Swapping residues in an antibody against a glutaredoxin domain-containing protein

The target is a glutaredoxin domain-containing protein, whose residues carry no prefix: MSAREVKVYSTPTCPWCRKVKQFFEDNGIEYKDFNVAEDSAAREEMINKCKQLAVPTICIDGEVIVGFNEAQLKEKLGL

The starting antibody Fv has heavy (H:) and light (L:) chains, each numbered sequentially: VH: EVKLVESGGGLVKPGGSLKLSCTASGITLSTDTMSWVRQIPEKRLEWVASIEFLGVTHYPDSVKGRFTISRDNVRNILYLQMSSLRSEDTALYYCARLDDDSYWGQGTLVTVSS VL: DIVMTQAAFSNPVTLGTSASISCRSTKSLEDSYSDLIFYWYLQKPGQSPQLLIYQATKRASGVPDRFSSSGSGTDFTLRISRVEAEDVGVYYCAQDDQRPVTFGGGTKLEIK

Co-folded model of the target and the binder:
Amino acid sequence: MSAREVKVYSTPTCPWCRKVKQFFEDNGIEYKDFNVAEDSAAREEMINKCKQLAVPTICIDGEVIVGFNEAQLKEKLGL
Amino acid sequence: EVKLVESGGGLVKPGGSLKLSCTASGITLSTDTMSWVRQIPEKRLEWVASIEFLGVTHYPDSVKGRFTISRDNVRNILYLQMSSLRSEDTALYYCARLDDDSYWGQGTLVTVSS
Amino acid sequence: DIVMTQAAFSNPVTLGTSASISCRSTKSLEDSYSDLIFYWYLQKPGQSPQLLIYQATKRASGVPDRFSSSGSGTDFTLRISRVEAEDVGVYYCAQDDQRPVTFGGGTKLEIK
């Protein structure tokens, strides 16, 4: 059995961020959404741990995916 | 109430430079992507620059290398530095947020003419 | 870049009747997602553009339900039921589903 931790670093009005979240919802994928515009700890985590300055940034079990890459996401999630 | 007010437009000769400013109130520019969009009078809108909230910038090929978007987060001002201007850059330049909660300024006119 | 094409003028309409404004893209905007990054804007005379529709079908805040949007692939339509005098202006479609964002040339809504 495997567990998946899916984190999304986003802003509320970012269209690509909403597209990513809609993709996860459409595929039944649970995820944690971090508003990096207002949550400074999440912003620090995105910058310092994920090494990313752009949204959306997705972290799946520690692996970072930058932007919405549907093929890469499907591969990582076994979809 | 959100307000975006552009300034710095004017008449400039081909090859010249101009710096546009956009003063924002009611929103904080560093929390979302901001863009410059230009409109040739009575014609098409064209995106010309964006800056993401952490500073990543994007440009179309038509202006890449000539235009630079930047932001002063303390003063809440967005800038567009334009250089090597051409007659086809003549347009009304808008400061805008292009998302589900869209805001546009009133525009500042740039005229590139001999 | 994706070119968005609109006719420059709509057929003139009588107040209280319906209007349709078409937008066509040079490439299909369909993907495997449930929504598109696709917008409609209205530019009233002497004003800057204002958002009407986002995510292809959702009305922006304060936009009445007589505005609706439909379409898929390369063909998109904004429908305005019960046209009012305040609806006069130029309507632009825009997409950012395939970067960079590109706008249609605008369609002027005319009242008889």

All structures and all gains or losses in binding are computed predictions, unchecked by experiment.

What does L:E30P + L:I37V + L:P100R do to the starting design, our first parent? Predicted binding is about the same, so the parent stays. The smaller L:V37 keeps P15 and W16 but leaves K19, while the other swapped residues make no lasting contact. L:D96 and L:Q98 gain contacts with W16, and L:Q98 with the F68 backbone, perhaps offsetting the lost salt bridge between L:D97 and K19.

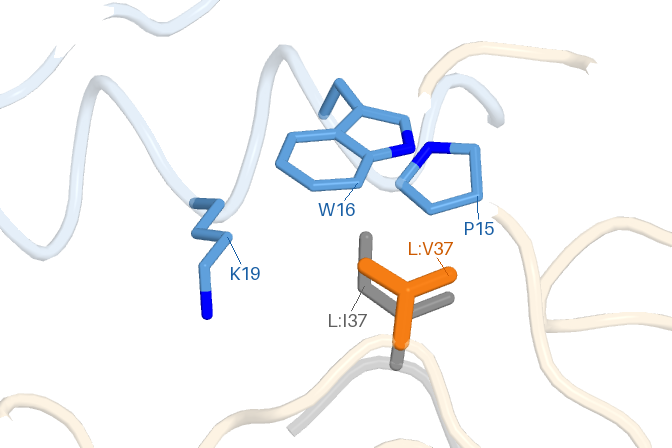
L:I37V beside P15, W16 and K19, with the old side chain gray, the new one orange and target residues blue. In every panel, a dashed line is a polar contact in that particular model; the discussion ignores those that don't recur across predictions.

How does L:Y39N fare? It is predicted to bind worse and is dropped. The tyrosine only grazes P15, and the variant cannot be placed reliably on the target. The ring may support the surrounding loops in a way the small, polar asparagine cannot.

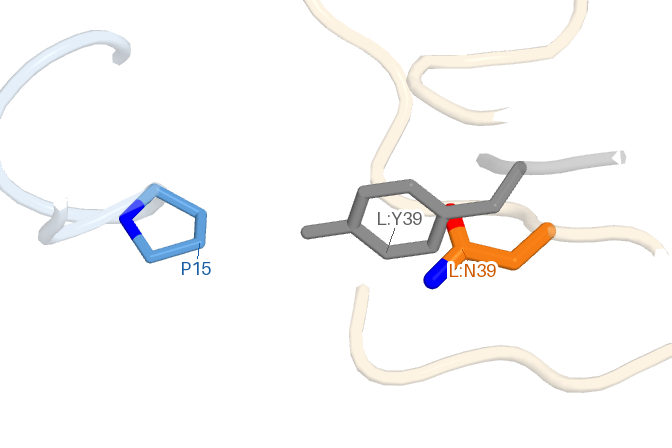
L:Y39N beside the target's P15.

What follows from L:I37V + L:Q98M + L:V101Y? The variant is predicted to bind better and becomes the parent. L:V37 rests against P15 and K19 but gives up W16, and neither of the other positions holds a contact before or after. L:D31 now lies against F68 and E70, despite sharing a negative charge with the latter. The loop may sit more snugly, but no single swap can take the credit.

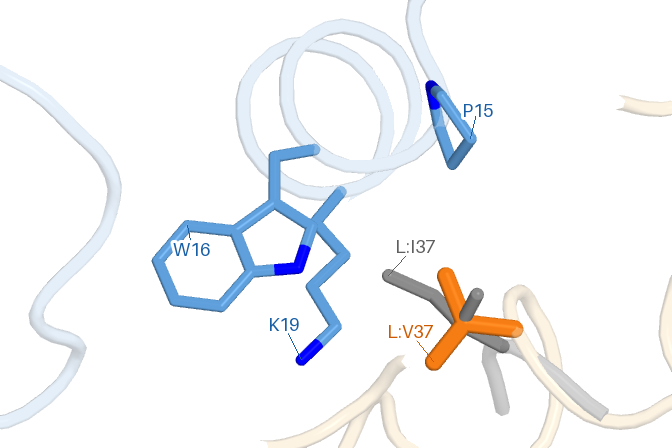
L:I37V with the target's P15, W16 and K19.

What happens with L:P100R alone? It is predicted to bind far more tightly and is carried forward. Neither proline nor arginine engages the target, yet L:L29, L:V37 and L:M98 now close around W16, while L:D97 loses its salt bridge to K19. Removing the rigid proline plausibly lets these nonpolar side chains gather on the indole ring. The same swap was part of the neutral first round, so its benefit seems to depend on the residues around it.

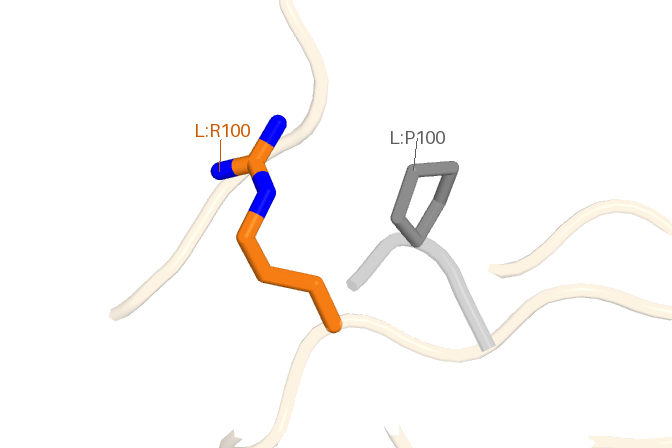
L:P100R, with no target residue near enough to draw.

Where does H:D99W + L:Y33H land? It scores below the parent and is set aside. H:W99 meets P15, just as the aspartate did. L:Y33 lies across K19, Q22, F23, D26, F68 and E70, whereas histidine keeps only Q22 and the hydrogen bond to D26. L:L29 also leaves W16. Lost packing is a likely cause, though the two swaps are not tested apart.

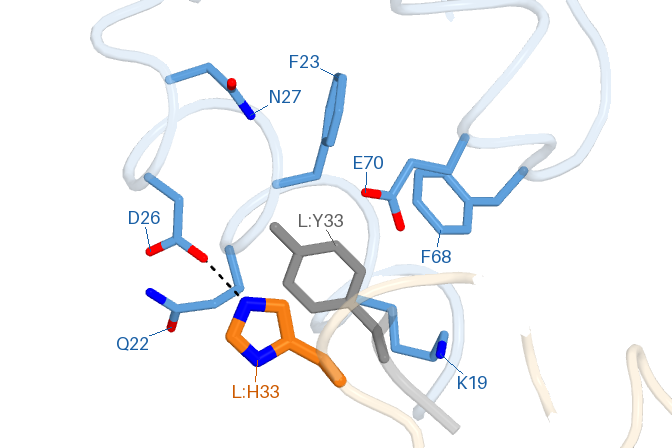
L:Y33H among the target's K19, Q22, F23, D26, F68 and E70.

What is the effect of H:D32V + H:T33D? This pair is predicted to bind more tightly, giving a new parent. H:V32 gives up the aspartate's hydrogen bond to T13, and neither H:T33 nor H:D33 has a stable contact. The gains lie elsewhere: H:E52 meets A54, H:F53 meets V55 and L:M98 meets P56, while H:F53 leaves R43 and H:L54 leaves I47. This suggests a favorable shift toward the target's A54–P56 loop.

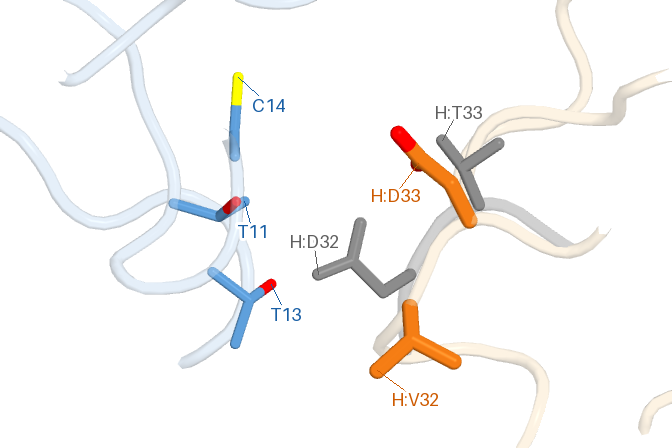
H:D32V + H:T33D near the target's T11, T13 and C14.

How does L:Y39P + L:D96N compare with this parent? It scores far below and is discarded. In the parent, L:Y39 brushes P15 and the backbone of L:D96 hydrogen-bonds to W16. No dependable model of the variant complex emerges. Proline might distort the local backbone, but the lost ring or charge could also matter.

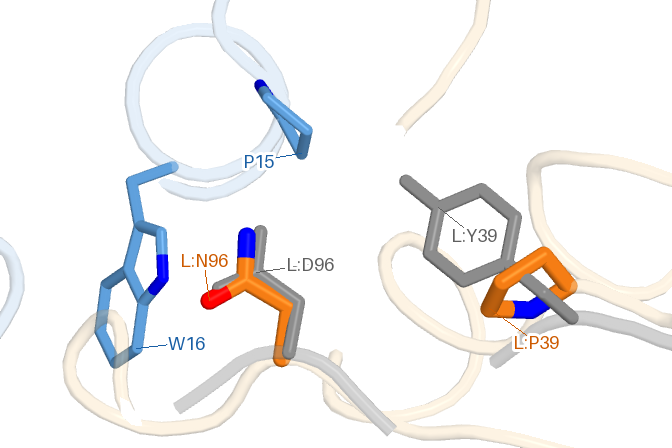
L:Y39P + L:D96N near the target's P15 and W16.

What comes of L:Y33H + L:V37S? Predicted binding is far weaker, and the parent stands. Histidine again keeps the D26 hydrogen bond but covers less surface, here just F23 and D26. The polar L:S37 only skims P15, W16 and K19, where valine sat firmly, and L:L29 and L:D31 lose packing too. New hydrogen bonds from L:D35 and L:D96 apparently cannot compensate.

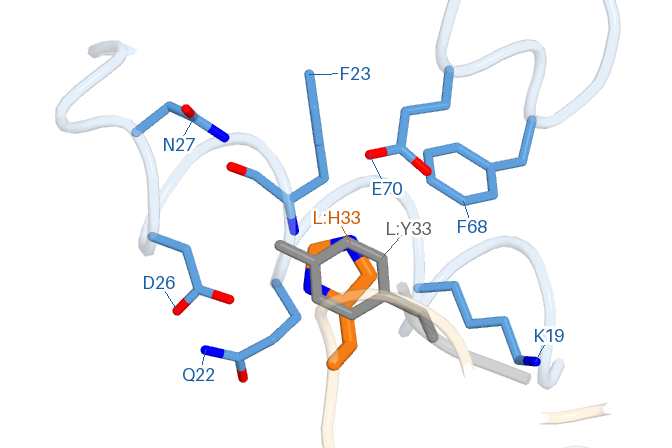
L:Y33H with the target's K19, Q22, F23, D26, F68 and E70.

What about H:V32D + H:D33R + H:E52S? It is predicted to bind far worse and is not kept. H:D32 recovers its hydrogen bond to T13, and H:R33 just reaches P15. However, the short H:S52 loses the glutamate's contact with A54 and its hydrogen bond to the V55 backbone. H:V56, H:F53 and L:M98 also let go of the A54–P56 loop, which appears to undo the sixth round's shift.

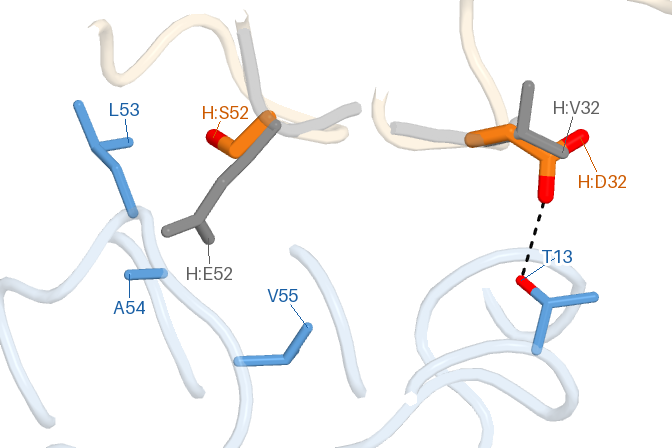
H:V32D + H:E52S with the target's T13, L53, A54 and V55.

How does the design respond to L:D97W? It is predicted to bind far more weakly, so aspartate stays. L:D97 has only a glancing contact with W16, and the variant's position on the target is uncertain. The bulky tryptophan may crowd its loop, but the contacts cannot settle this.

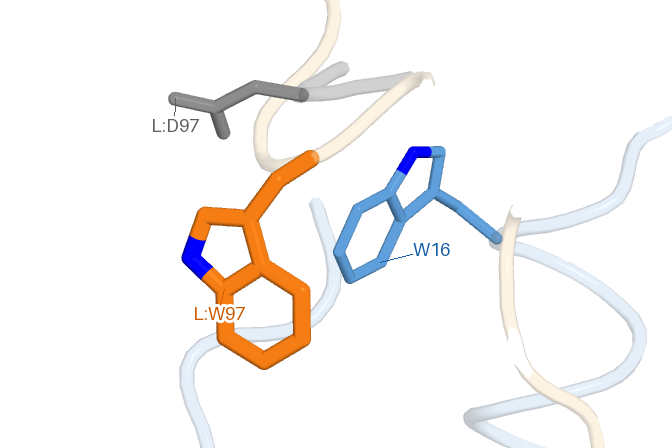
L:D97W beside the target's W16.

What does L:Y33R bring? It scores far below the parent, which is retained. Arginine forms a salt bridge with D26 but loses all the tyrosine's packing, including that against the F23 and F68 rings. L:L36 also leaves R18, and L:M98 leaves P56. This lone swap suggests that the patch suits a broad aromatic ring much better than a complementary charge.

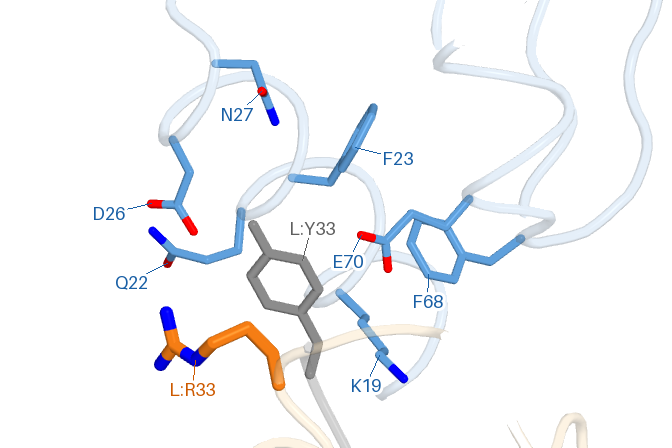
L:Y33R among the target's K19, Q22, F23, D26, F68 and E70.

How does H:D99S + L:M98V turn out? The pair is predicted to bind far worse and is dropped. In the parent, H:D99 lies against P15 and L:M98 spans W16, P56 and G67. The variant yields no trustworthy pose. A short, branched valine probably lacks methionine's reach, though the serine may share the blame.

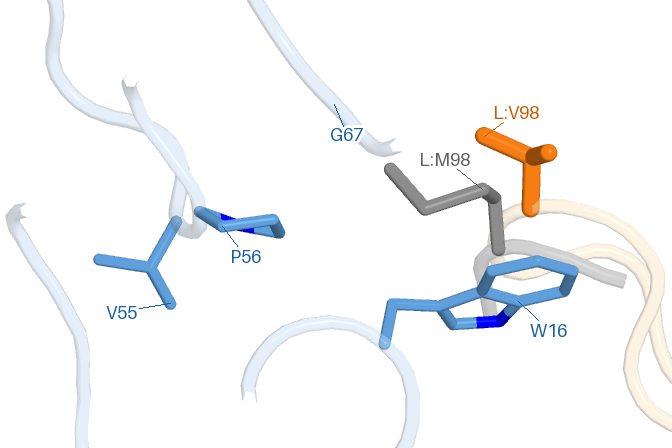
L:M98V near the target's W16, V55, P56 and G67.

What results from H:V56M + L:Q55W? Modelled binding is far weaker, leaving the parent unchanged. L:W55 presses against R18, which glutamine hardly reached. H:M56 keeps A54 but loses L53, while H:F53 leaves V55 and H:D99 leaves P15. The larger side chains may push the heavy chain out of position.

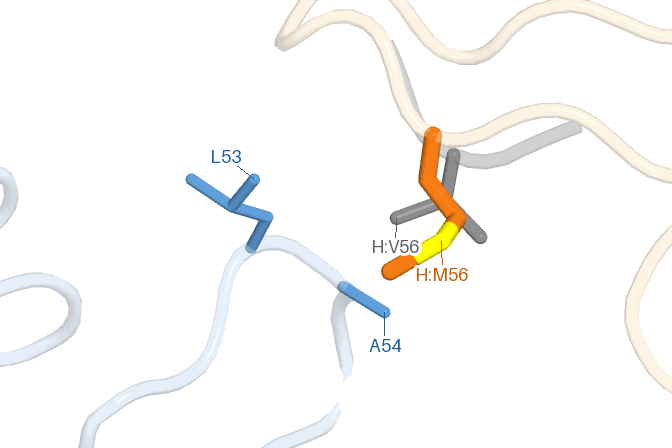
H:V56M beside the target's L53 and A54.

Where does H:T31Y + L:L29I + L:M98H stand? It scores below the parent and goes no further. H:Y31 grazes T13, as threonine did, and also A37, while L:I29 preserves the W16 contact. L:H98 holds W16 but loses P56 and G67, and L:Y33 slips off E70. The stiffer, more polar histidine may fill this space less well than methionine.

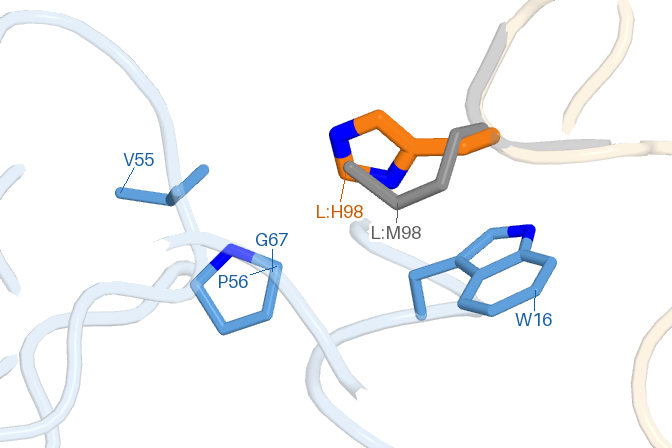
L:M98H near the target's W16, V55, P56 and G67.

What does H:T31K + H:E52F + L:V37I do? It is predicted to bind far more weakly and is rejected. H:K31 gains a salt bridge to E38, and L:I37 touches the same residues as valine. H:F52 still meets A54, but its ring cannot hydrogen-bond to the V55 backbone. H:F53 also loses V55, and H:D99 loses P15. As in the ninth round, removing the glutamate is a plausible but unproven cause.

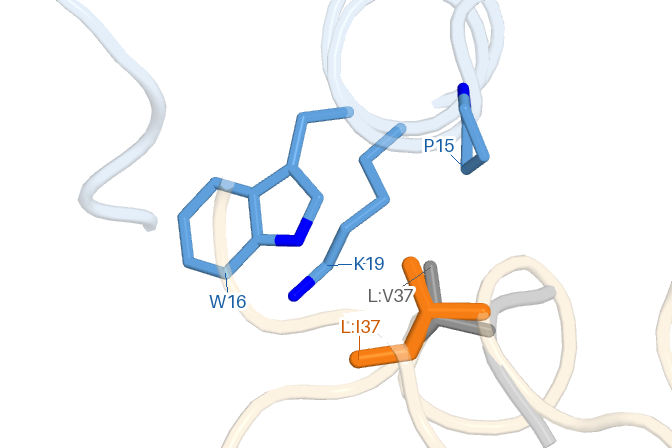
L:V37I with the target's P15, W16 and K19.

How does H:T31Y + H:F53V + L:D31E fare? It scores about level with the parent, which stays. H:V53 keeps T11 and A37 but loses V36 and V55. L:E31 loses the K19 salt bridge and the packing against F68 and E70, and nearby light-chain contacts go too. These losses may be balanced by H:Y31 reaching E38, H:V32 settling on T13, and H:L54 meeting V36 and M46.

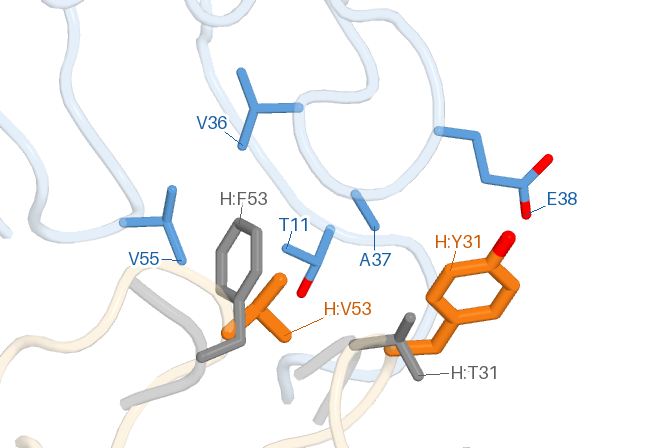
H:T31Y + H:F53V near the target's T11, V36, A37, E38 and V55.

The best design comes from the sixth round and is predicted to bind far better than the start. It carries H:D32V + H:T33D + L:I37V + L:Q98M + L:P100R + L:V101Y: VH: EVKLVESGGGLVKPGGSLKLSCTASGITLSTVDMSWVRQIPEKRLEWVASIEFLGVTHYPDSVKGRFTISRDNVRNILYLQMSSLRSEDTALYYCARLDDDSYWGQGTLVTVSS VL: DIVMTQAAFSNPVTLGTSASISCRSTKSLEDSYSDLVFYWYLQKPGQSPQLLIYQATKRASGVPDRFSSSGSGTDFTLRISRVEAEDVGVYYCAQDDMRRYTFGGGTKLEIK

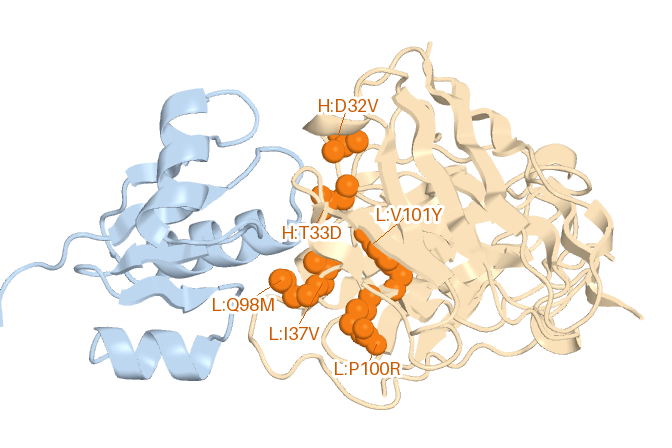
The final complex, with the target pale blue, the binder pale orange and side chains that differ from the start as orange spheres.

The predictions favor nonpolar cover around the target's P15 and W16, supplied by L:L29, L:V37 and a long, flexible L:M98 that also reaches P56 and G67. They favor the tyrosine L:Y33, which combines broad packing with a hydrogen bond to D26. On the heavy chain, they favor a hydrogen-bond acceptor with the reach of H:E52 for the V55 backbone, flanked by nonpolar H:F53, H:L54 and H:V56, although a smaller H:V53 is tolerated alongside other swaps. The acidic H:D100 and L:D31 pair with R18 and K19.

Residues with little or no contact count too: the models prefer L:R100 to proline in this setting, and favor keeping L:Y39 and L:D97. They argue against trading broad packing for a lone salt bridge, and against combinations that put small polar residues or extra bulk where they loosen the hold on P15, W16 or the L53–P56 loop.